# Mutating a minibinder against a DUF5606 protein

The target is a DUF5606 domain-containing protein from Bacteroidota, possibly a single domain of it.

Target sequence: MRIREIVAISGMGGLFKVEGQKVNGLIVTSLAEGWTKFVSNRQNMFSPLDNISIYTDADNVELADLFLDIHAKMAEHPAPDSNADGAALRNWFLAILPTHDQEKVYTSDIKKIIKWYHILNEHGIIDDEIKARAEEEASGNKEVTEEKGSEQ

Starting design, an 80-residue minibinder: QPPPLILFLDDEEDIQNVVENYDARYAPYVESPDSPYTRLLIRALARRLGEELSDEEIDRLAAEGSRVIRRLIAELRRRQ

Computed backbone of the complex, before any changes:
């Protein structure tokens, strides 16, 4: 299961896997509860996680990339409880993304990033994403190497 | 338009963030041209007040923009 298959839905808690697309909405499976149903785009907004960015003082960072960075840094910088006070949340996020825009990124956003990270990690999605990106990179490097060899 | 994380309005903390921070954080998204967030905020706040509004009621209220949202917030604060 890849991060690109996951959406947040305004007005609905947790994260959802897209199973199918209809003209008036999506068929989604709740990661937390396991049910599958149609959700209308008239009453809800769908936010694919791949389309979300985090504000910085320079180029914004894609949320999917940030989840992988959090995962790689978790041993040195363990995430606080999502109910930790705002200072603890902010200090942790500064260790992960020192350049984040503190006026546009609220501590409630940091809480949500932590909650979503744990949902994705508990469902094996972070590990799947790392593996899939490594396989895509290996295949791309192999194709480039064969093209260079052909020129000689 | 990048979708902001703040529009996930399903739990009590999200609703309380709207009540406490509307003008500073949420109003710019509501007041943007062609914003989809006005309808979502009205629906979420009305549900917190115990009212399930029809699509027609939401459409009519959405034309008032921030004015109706501030009124719903004021009612939520009064009950707290």
């Amino acid at each position: 299961m890849r991060i690109r298959e996951i959406v947040a839905i305004s007005g609905m808690g947790g994260l959802f896997k897209v199973e199918g697309q209809k003209v008036n909405g999506l068929i989604v499976t709740s990661l937390a509860e396991g049910w599958t149903k149609f959700v209308s785009n008239r009453q809800n907004m769908f936010s694919p996680l791949d389309n979300i960015s985090i504000y910085t003082d320079a180029d914004n960072v894609e949320l999917a990339d940030l989840f992988l960075d959090i995962h790689a840094k978790m041993a040195e910088h363990p995430a606080p409880d999502s109910n930790a006070d705002g200072a603890a949340l902010r200090n942790w996020f500064l260790a992960i993304l020192p350049t984040h825009d503190q006026e546009k990124v609220y501590t409630s956003d940091i809480k949500k990033i932590i909650k979503w990270y744990h949902i994705l990690n508990e469902h094996g999605i972070i590990d799947d994403e790392i593996k899939a990106r490594a396989e895509e990179e290996a295949s791309g490097n192999k194709e480039v190497t064969e093209e260079k060899g052909s020129e000689q | 338009q990048p979708p902001p994380l703040i529009l996930f309005l399903d739990d009590e903390e999200d609703i309380q963030n709207v009540v406490e921070n509307y003008d500073a954080r949420y109003a710019p998204y509501v007041e943007s041209p062609d914003s989809p967030y006005t309808r979502l905020l009205i629906r979420a706040l009305a549900r917190r007040l115990g009212e399930e509004l029809s699509d027609e009621e939401i459409d009519r209220l959405a034309a008032e923009g921030s004015r109706v949202i501030r009124r719903l917030i004021a009612e939520l604060r009064r009950r707290q």

The target's site includes nonpolar residues (I52, I113, W116), a largely polar stretch from E103 to K112, and loops around S10 and M45. The structures and outcomes here all reflect how a predictive model sees the interface, and none is measured in a laboratory. Each trial mutates the incumbent, the best design so far.

## Trial 1: F8L and D55P

Binder loop residue F8 touches target I9 and hydrogen-bonds through its backbone to K112, while D55, in binder helix 3, grazes target R42 and Q43. What do leucine and proline do here?

Predicted binding is about the same. L8 meets target A8, G11 and W116, but binder L5 loses nonpolar contacts, so gains and losses may cancel. P55 only grazes target Q43.

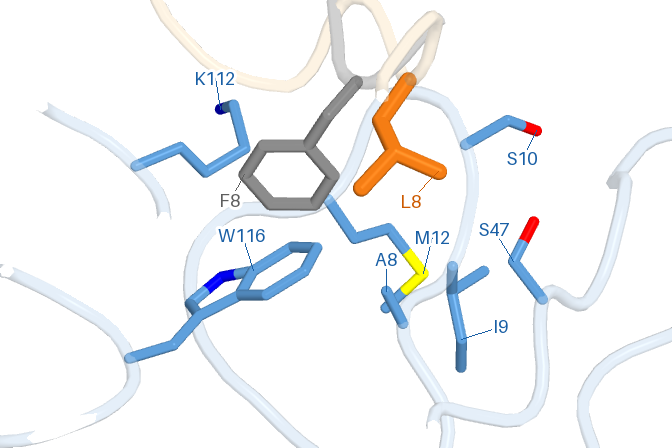
F8L near target I9, K112 and W116, with the old side chain gray, the new one orange and target residues blue. Here and below, any dashes link polar atoms that lie close in one sampled model; a bond that most other predictions lack is treated as absent in the text.

## Trial 2: L40H

L40, in binder helix 2, brushes target S10, Q43 and M45. How does histidine compare?

The calculation has no real preference. H40 rests against target Q43, N44 and M45, but this closer contact apparently adds little.

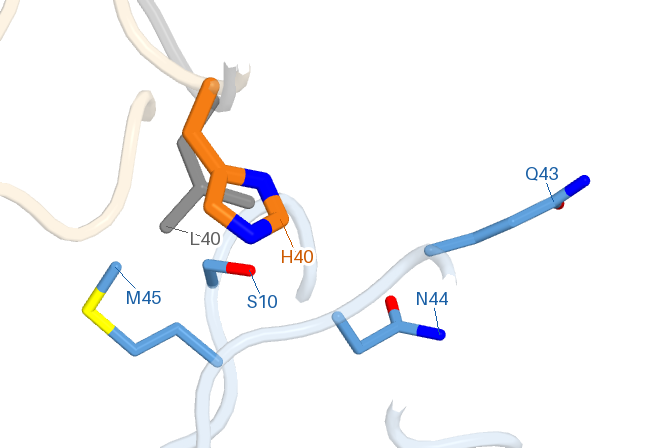
L40H beside target S10, Q43, N44 and M45.

## Trial 3: R25Y and L40R

R25, in binder helix 1, touches target Y106, hydrogen-bonds to S108 and forms a salt bridge with D109. What if it becomes tyrosine while the loosely engaged L40 becomes arginine?

The variant is a poorer predicted binder. It cannot be placed reliably on the target, so contacts cannot say whether one mutation or both are responsible.

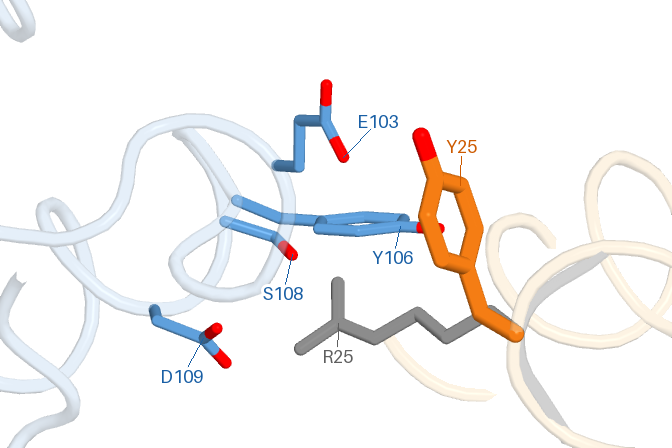
R25Y laid onto the earlier pose, near target Y106, S108 and D109.

## Trial 4: R39L and L40F

In binder helix 2, R39 skims target R42, and L40 skims target S10, Q43 and M45. Do leucine and phenylalanine make a difference?

The prediction hardly moves. F40 settles against target S10 and M45 and L39 stays marginal, while binder L5 loses target I52, perhaps offsetting any gain.

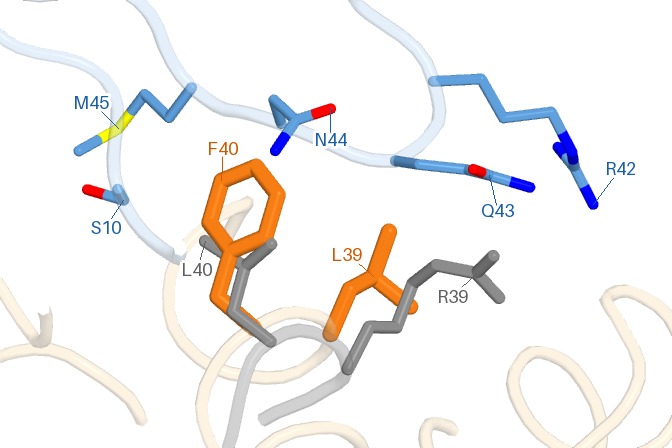
L40F and R39L near target S10, R42 and M45.

## Trial 5: I6H and R25V

Binder loop residue I6 scarcely reaches target D109, whereas R25 engages target Y106, S108 and D109. What comes of histidine and valine?

The calculation favors the pair, and both enter the incumbent. H6 lies against target Y106 and hydrogen-bonds to D109 through backbone and side chain, while V25 only grazes Y106. Histidine may take over the lost polar role, though neither mutation is tested alone.

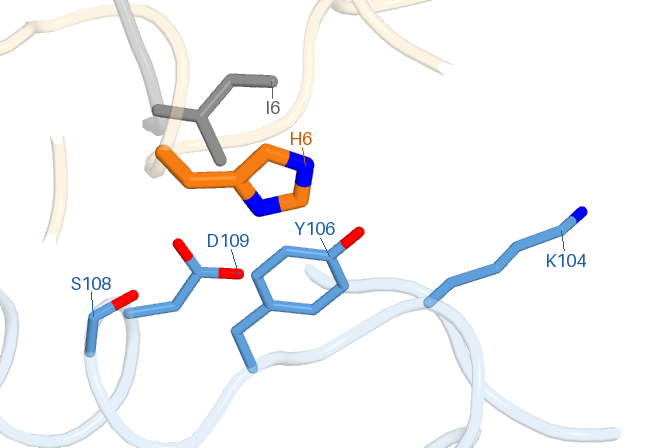
I6H near target Y106, S108 and D109.

## Trial 6: L40H

Binder L40 now leans on target S10. How does histidine fare in this setting?

It roughly ties with the incumbent. H40 touches the same serine, suggesting that either side chain can supply this contact.

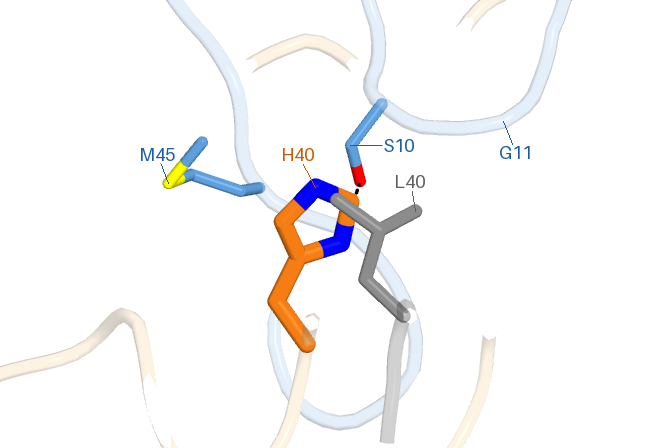
L40H with target S10, G11 and M45.

## Trial 7: A24E and L40H

A24, in binder helix 1, has no lasting target contact. What if it becomes glutamate as histidine replaces L40 against target S10?

Again the calculation is indifferent. E24 finds no partner, and H40 hydrogen-bonds to target S10 and touches M45. Binder F8 loses a backbone bond to target G11, possibly a counterweight.

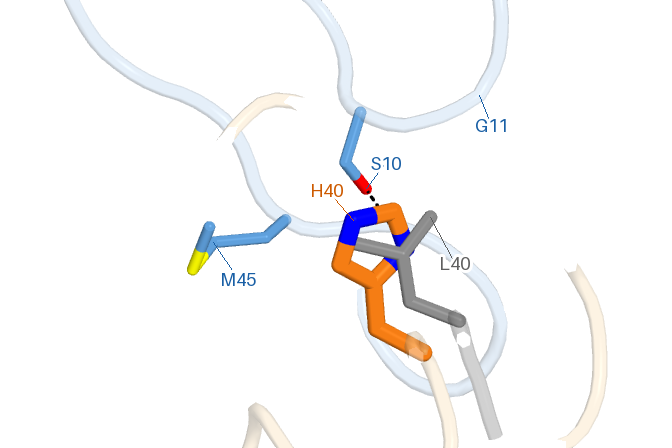
L40H near target S10, G11 and M45.

## Trial 8: P36G

Binder loop residue P36 sits against target M45. What does flexible glycine change?

Predicted binding holds steady. G36 gives up that contact and merely brushes target R42, so the proline ring seems dispensable.

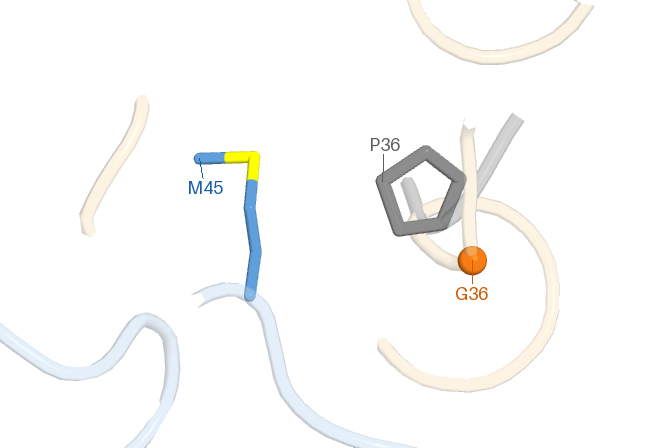
P36G beside target M45.

## Trial 9: L9I and L40H

Binder loop residue L9 grazes target G11, and binder L40 touches target S10. What happens with isoleucine and histidine?

This is a better predicted binder, and both mutations carry forward. H40 hydrogen-bonds to target S10 and contacts M45, while I9 only skims target S10 and G11. Since L40H alone is neutral, L9I appears to matter, by itself or with H40. Its contacts do not explain why.

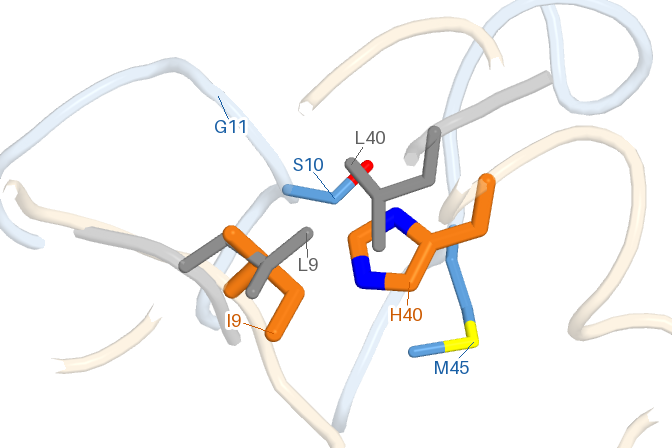
L40H and L9I around target S10, G11 and M45.

## Trial 10: V25I and R39K

Binder V25 brushes target Y106, and binder R39 lies near the likewise positive target R42. How do isoleucine and lysine compare?

The pair is strongly disfavored. I25 gains closer contact with target Y106 and K39 grazes target R42, but binder H6, E13 and N17 lose packing against target D109, S108 and Y106, respectively. Even conservative mutations may unsettle other contacts, though the blame cannot be divided here.

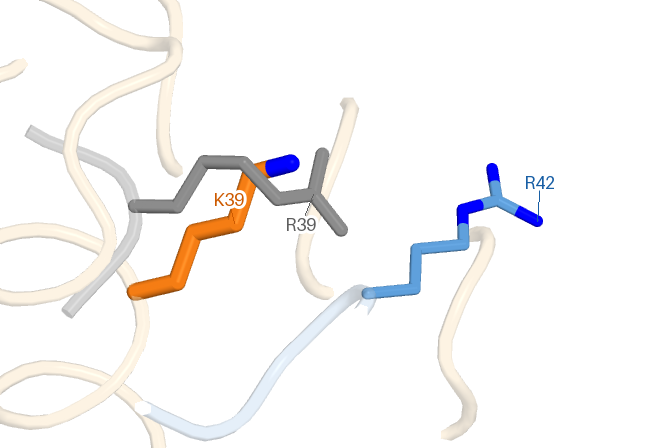
R39K opposite target R42.

## Trial 11: Y37W

Y37, in binder helix 2, rests on target M45. What does tryptophan do?

It makes a poorer predicted binder. W37 still touches that methionine, so the contacts offer no clear cause; the larger ring may fit less comfortably.

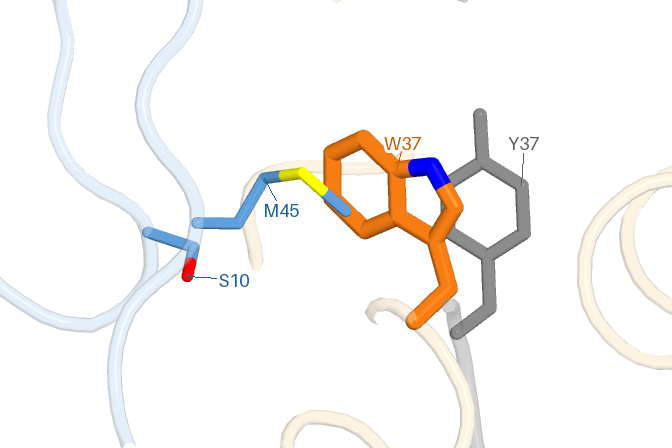
Y37W near target S10 and M45.

## Trial 12: Q1K and L5F

In the binder's opening loop, Q1 hydrogen-bonds to target Y55, and L5 nestles among target I52, D109, K112, I113 and W116. What follows from lysine and phenylalanine?

The result is a far poorer predicted binder. K1 has no stable partner, and F5 reaches target I54 but loses K112 and W116. A rigid ring may suit this pocket less than leucine, though the lost hydrogen bond could also count.

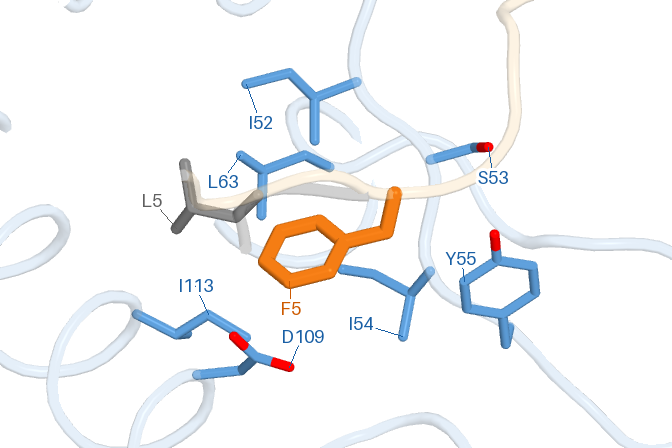
L5F among target I52, I54 and I113, with the old binder laid onto the new pose.

## Trial 13: E13N and D59W

E13, in binder helix 1, touches target S108 and forms a salt bridge with K111; D59, in binder helix 3, forms another with target R42. How do asparagine and tryptophan fare?

The calculation heavily disfavors them. N13 hardly reaches its former partners, and W59 lies against target R42 without an opposite charge. Losing either salt bridge, or both, is the likely cost.

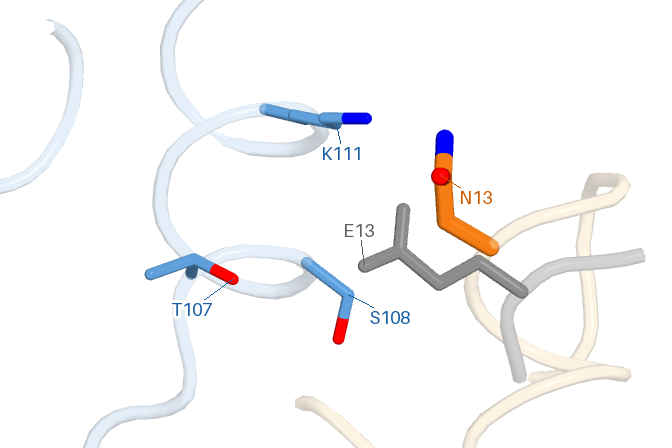
E13N near target T107, S108 and K111.

## Trial 14: V25Y

Binder V25 makes only glancing contact with target Y106. What about tyrosine?

The variant is a far better predicted binder and becomes the incumbent. Y25 hydrogen-bonds to target E103 and lies against K104, plausibly because its long, hydroxyl-tipped ring reaches where valine cannot. The binder's opening loop also adjusts: P2 and P3 gain target N51, while H6 loses its bonds to target D109. Trial 3 has this same tyrosine, so its accompanying L40R or its earlier background probably explains the contrast.

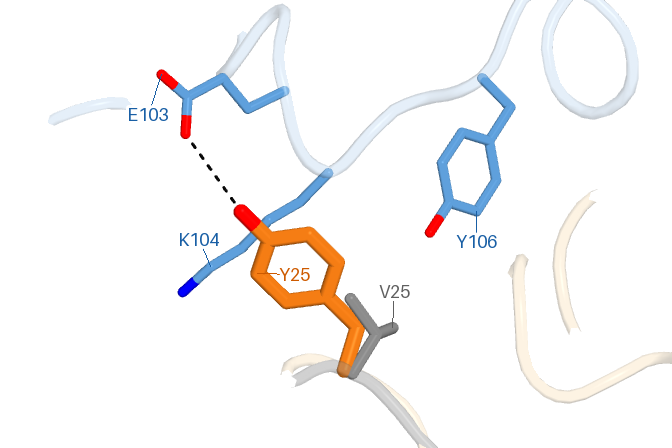
V25Y near target E103, K104 and Y106, with the old binder laid onto the new pose.

## Trial 15: R39S

Binder R39 still holds its positive charge near target R42. What if it becomes a small, neutral serine?

This mutation is sharply disfavored. S39 makes no lasting contact, and binder N21 loses packing against target Y106. The contacts explain little; arginine may support the binder's own shape.

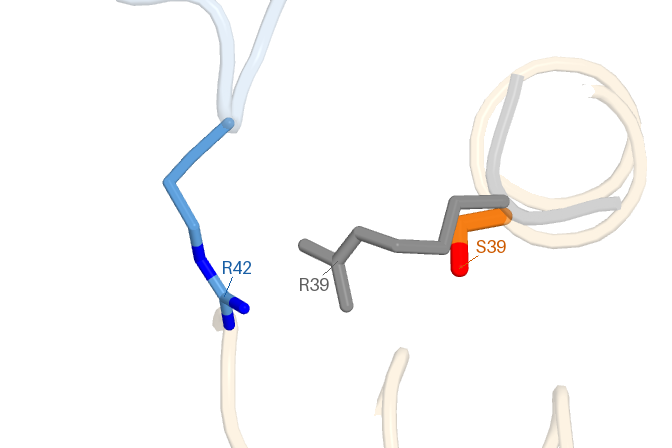
R39S opposite target R42.

## Trial 16: H6I and H40L

Binder H6 touches target Y55 and Y106, and binder H40 touches target M45. What happens when both revert to their starting residues?

A much poorer predicted binder results, with no dependable placement on the target. At least one histidine seems important in this background, but the trial cannot say which.

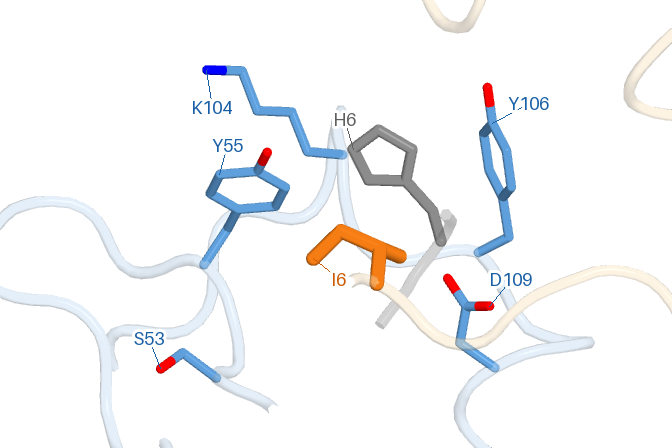
H6I near target Y55, Y106 and D109.

## Trial 17: L5I and E13Y

Binder L5 occupies the pocket around target I52, I113 and W116, while binder E13 hydrogen-bonds to target T107 and pairs with K111. What do isoleucine and tyrosine bring?

The calculation disfavors them by a wide margin. I5 keeps leucine's contacts, whereas Y13 only grazes target S108 and K111, and binder D14 nears the likewise negative target D109. The lost salt bridge is a likely cause, though it is not isolated.

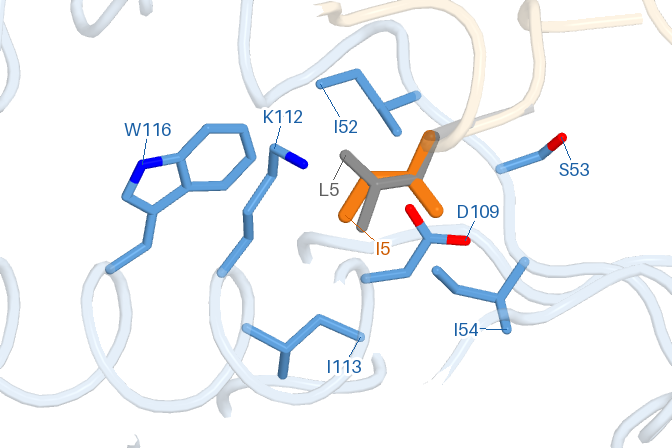
L5I among target I52, I54, I113 and W116.

## What this target wants from a binder

The best design comes from trial 14. With I6H, L9I, R25Y and L40H, it is a far better predicted binder than the start, and its interface is modelled with confidence.

Final sequence: QPPPLHLFIDDEEDIQNVVENYDAYYAPYVESPDSPYTRHLIRALARRLGEELSDEEIDRLAAEGSRVIRRLIAELRRRQ

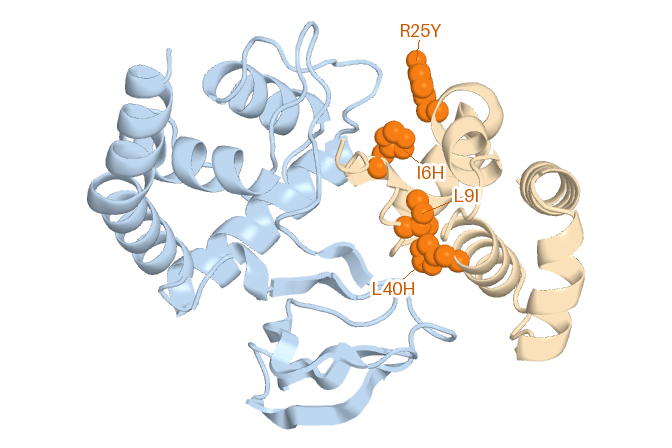
The final complex, with the target pale blue, the binder pale orange and side chains that differ from the start as orange spheres.

The predictions favor an opening loop that pairs its backbone with target S53, sets leucine 5 among target I52, I54, I113 and W116, and keeps a nonpolar side chain at 8. They also favor a tyrosine at binder position 25 that reaches target E103 and K104. Histidines at 6 and 40 and isoleucine at 9 are supported only in combinations.

Around this core, the favored design sets acids against the target's positive charges: binder E13 with target K111, binder D14 with target K112, and binder D55 and D59 with target R42.

The calculations argue against tryptophan at binder position 37 and serine at 39, despite arginine's like-charged neighbor. Paired mutations also suggest avoiding phenylalanine at 5 and the loss of the acids at 13 and 59.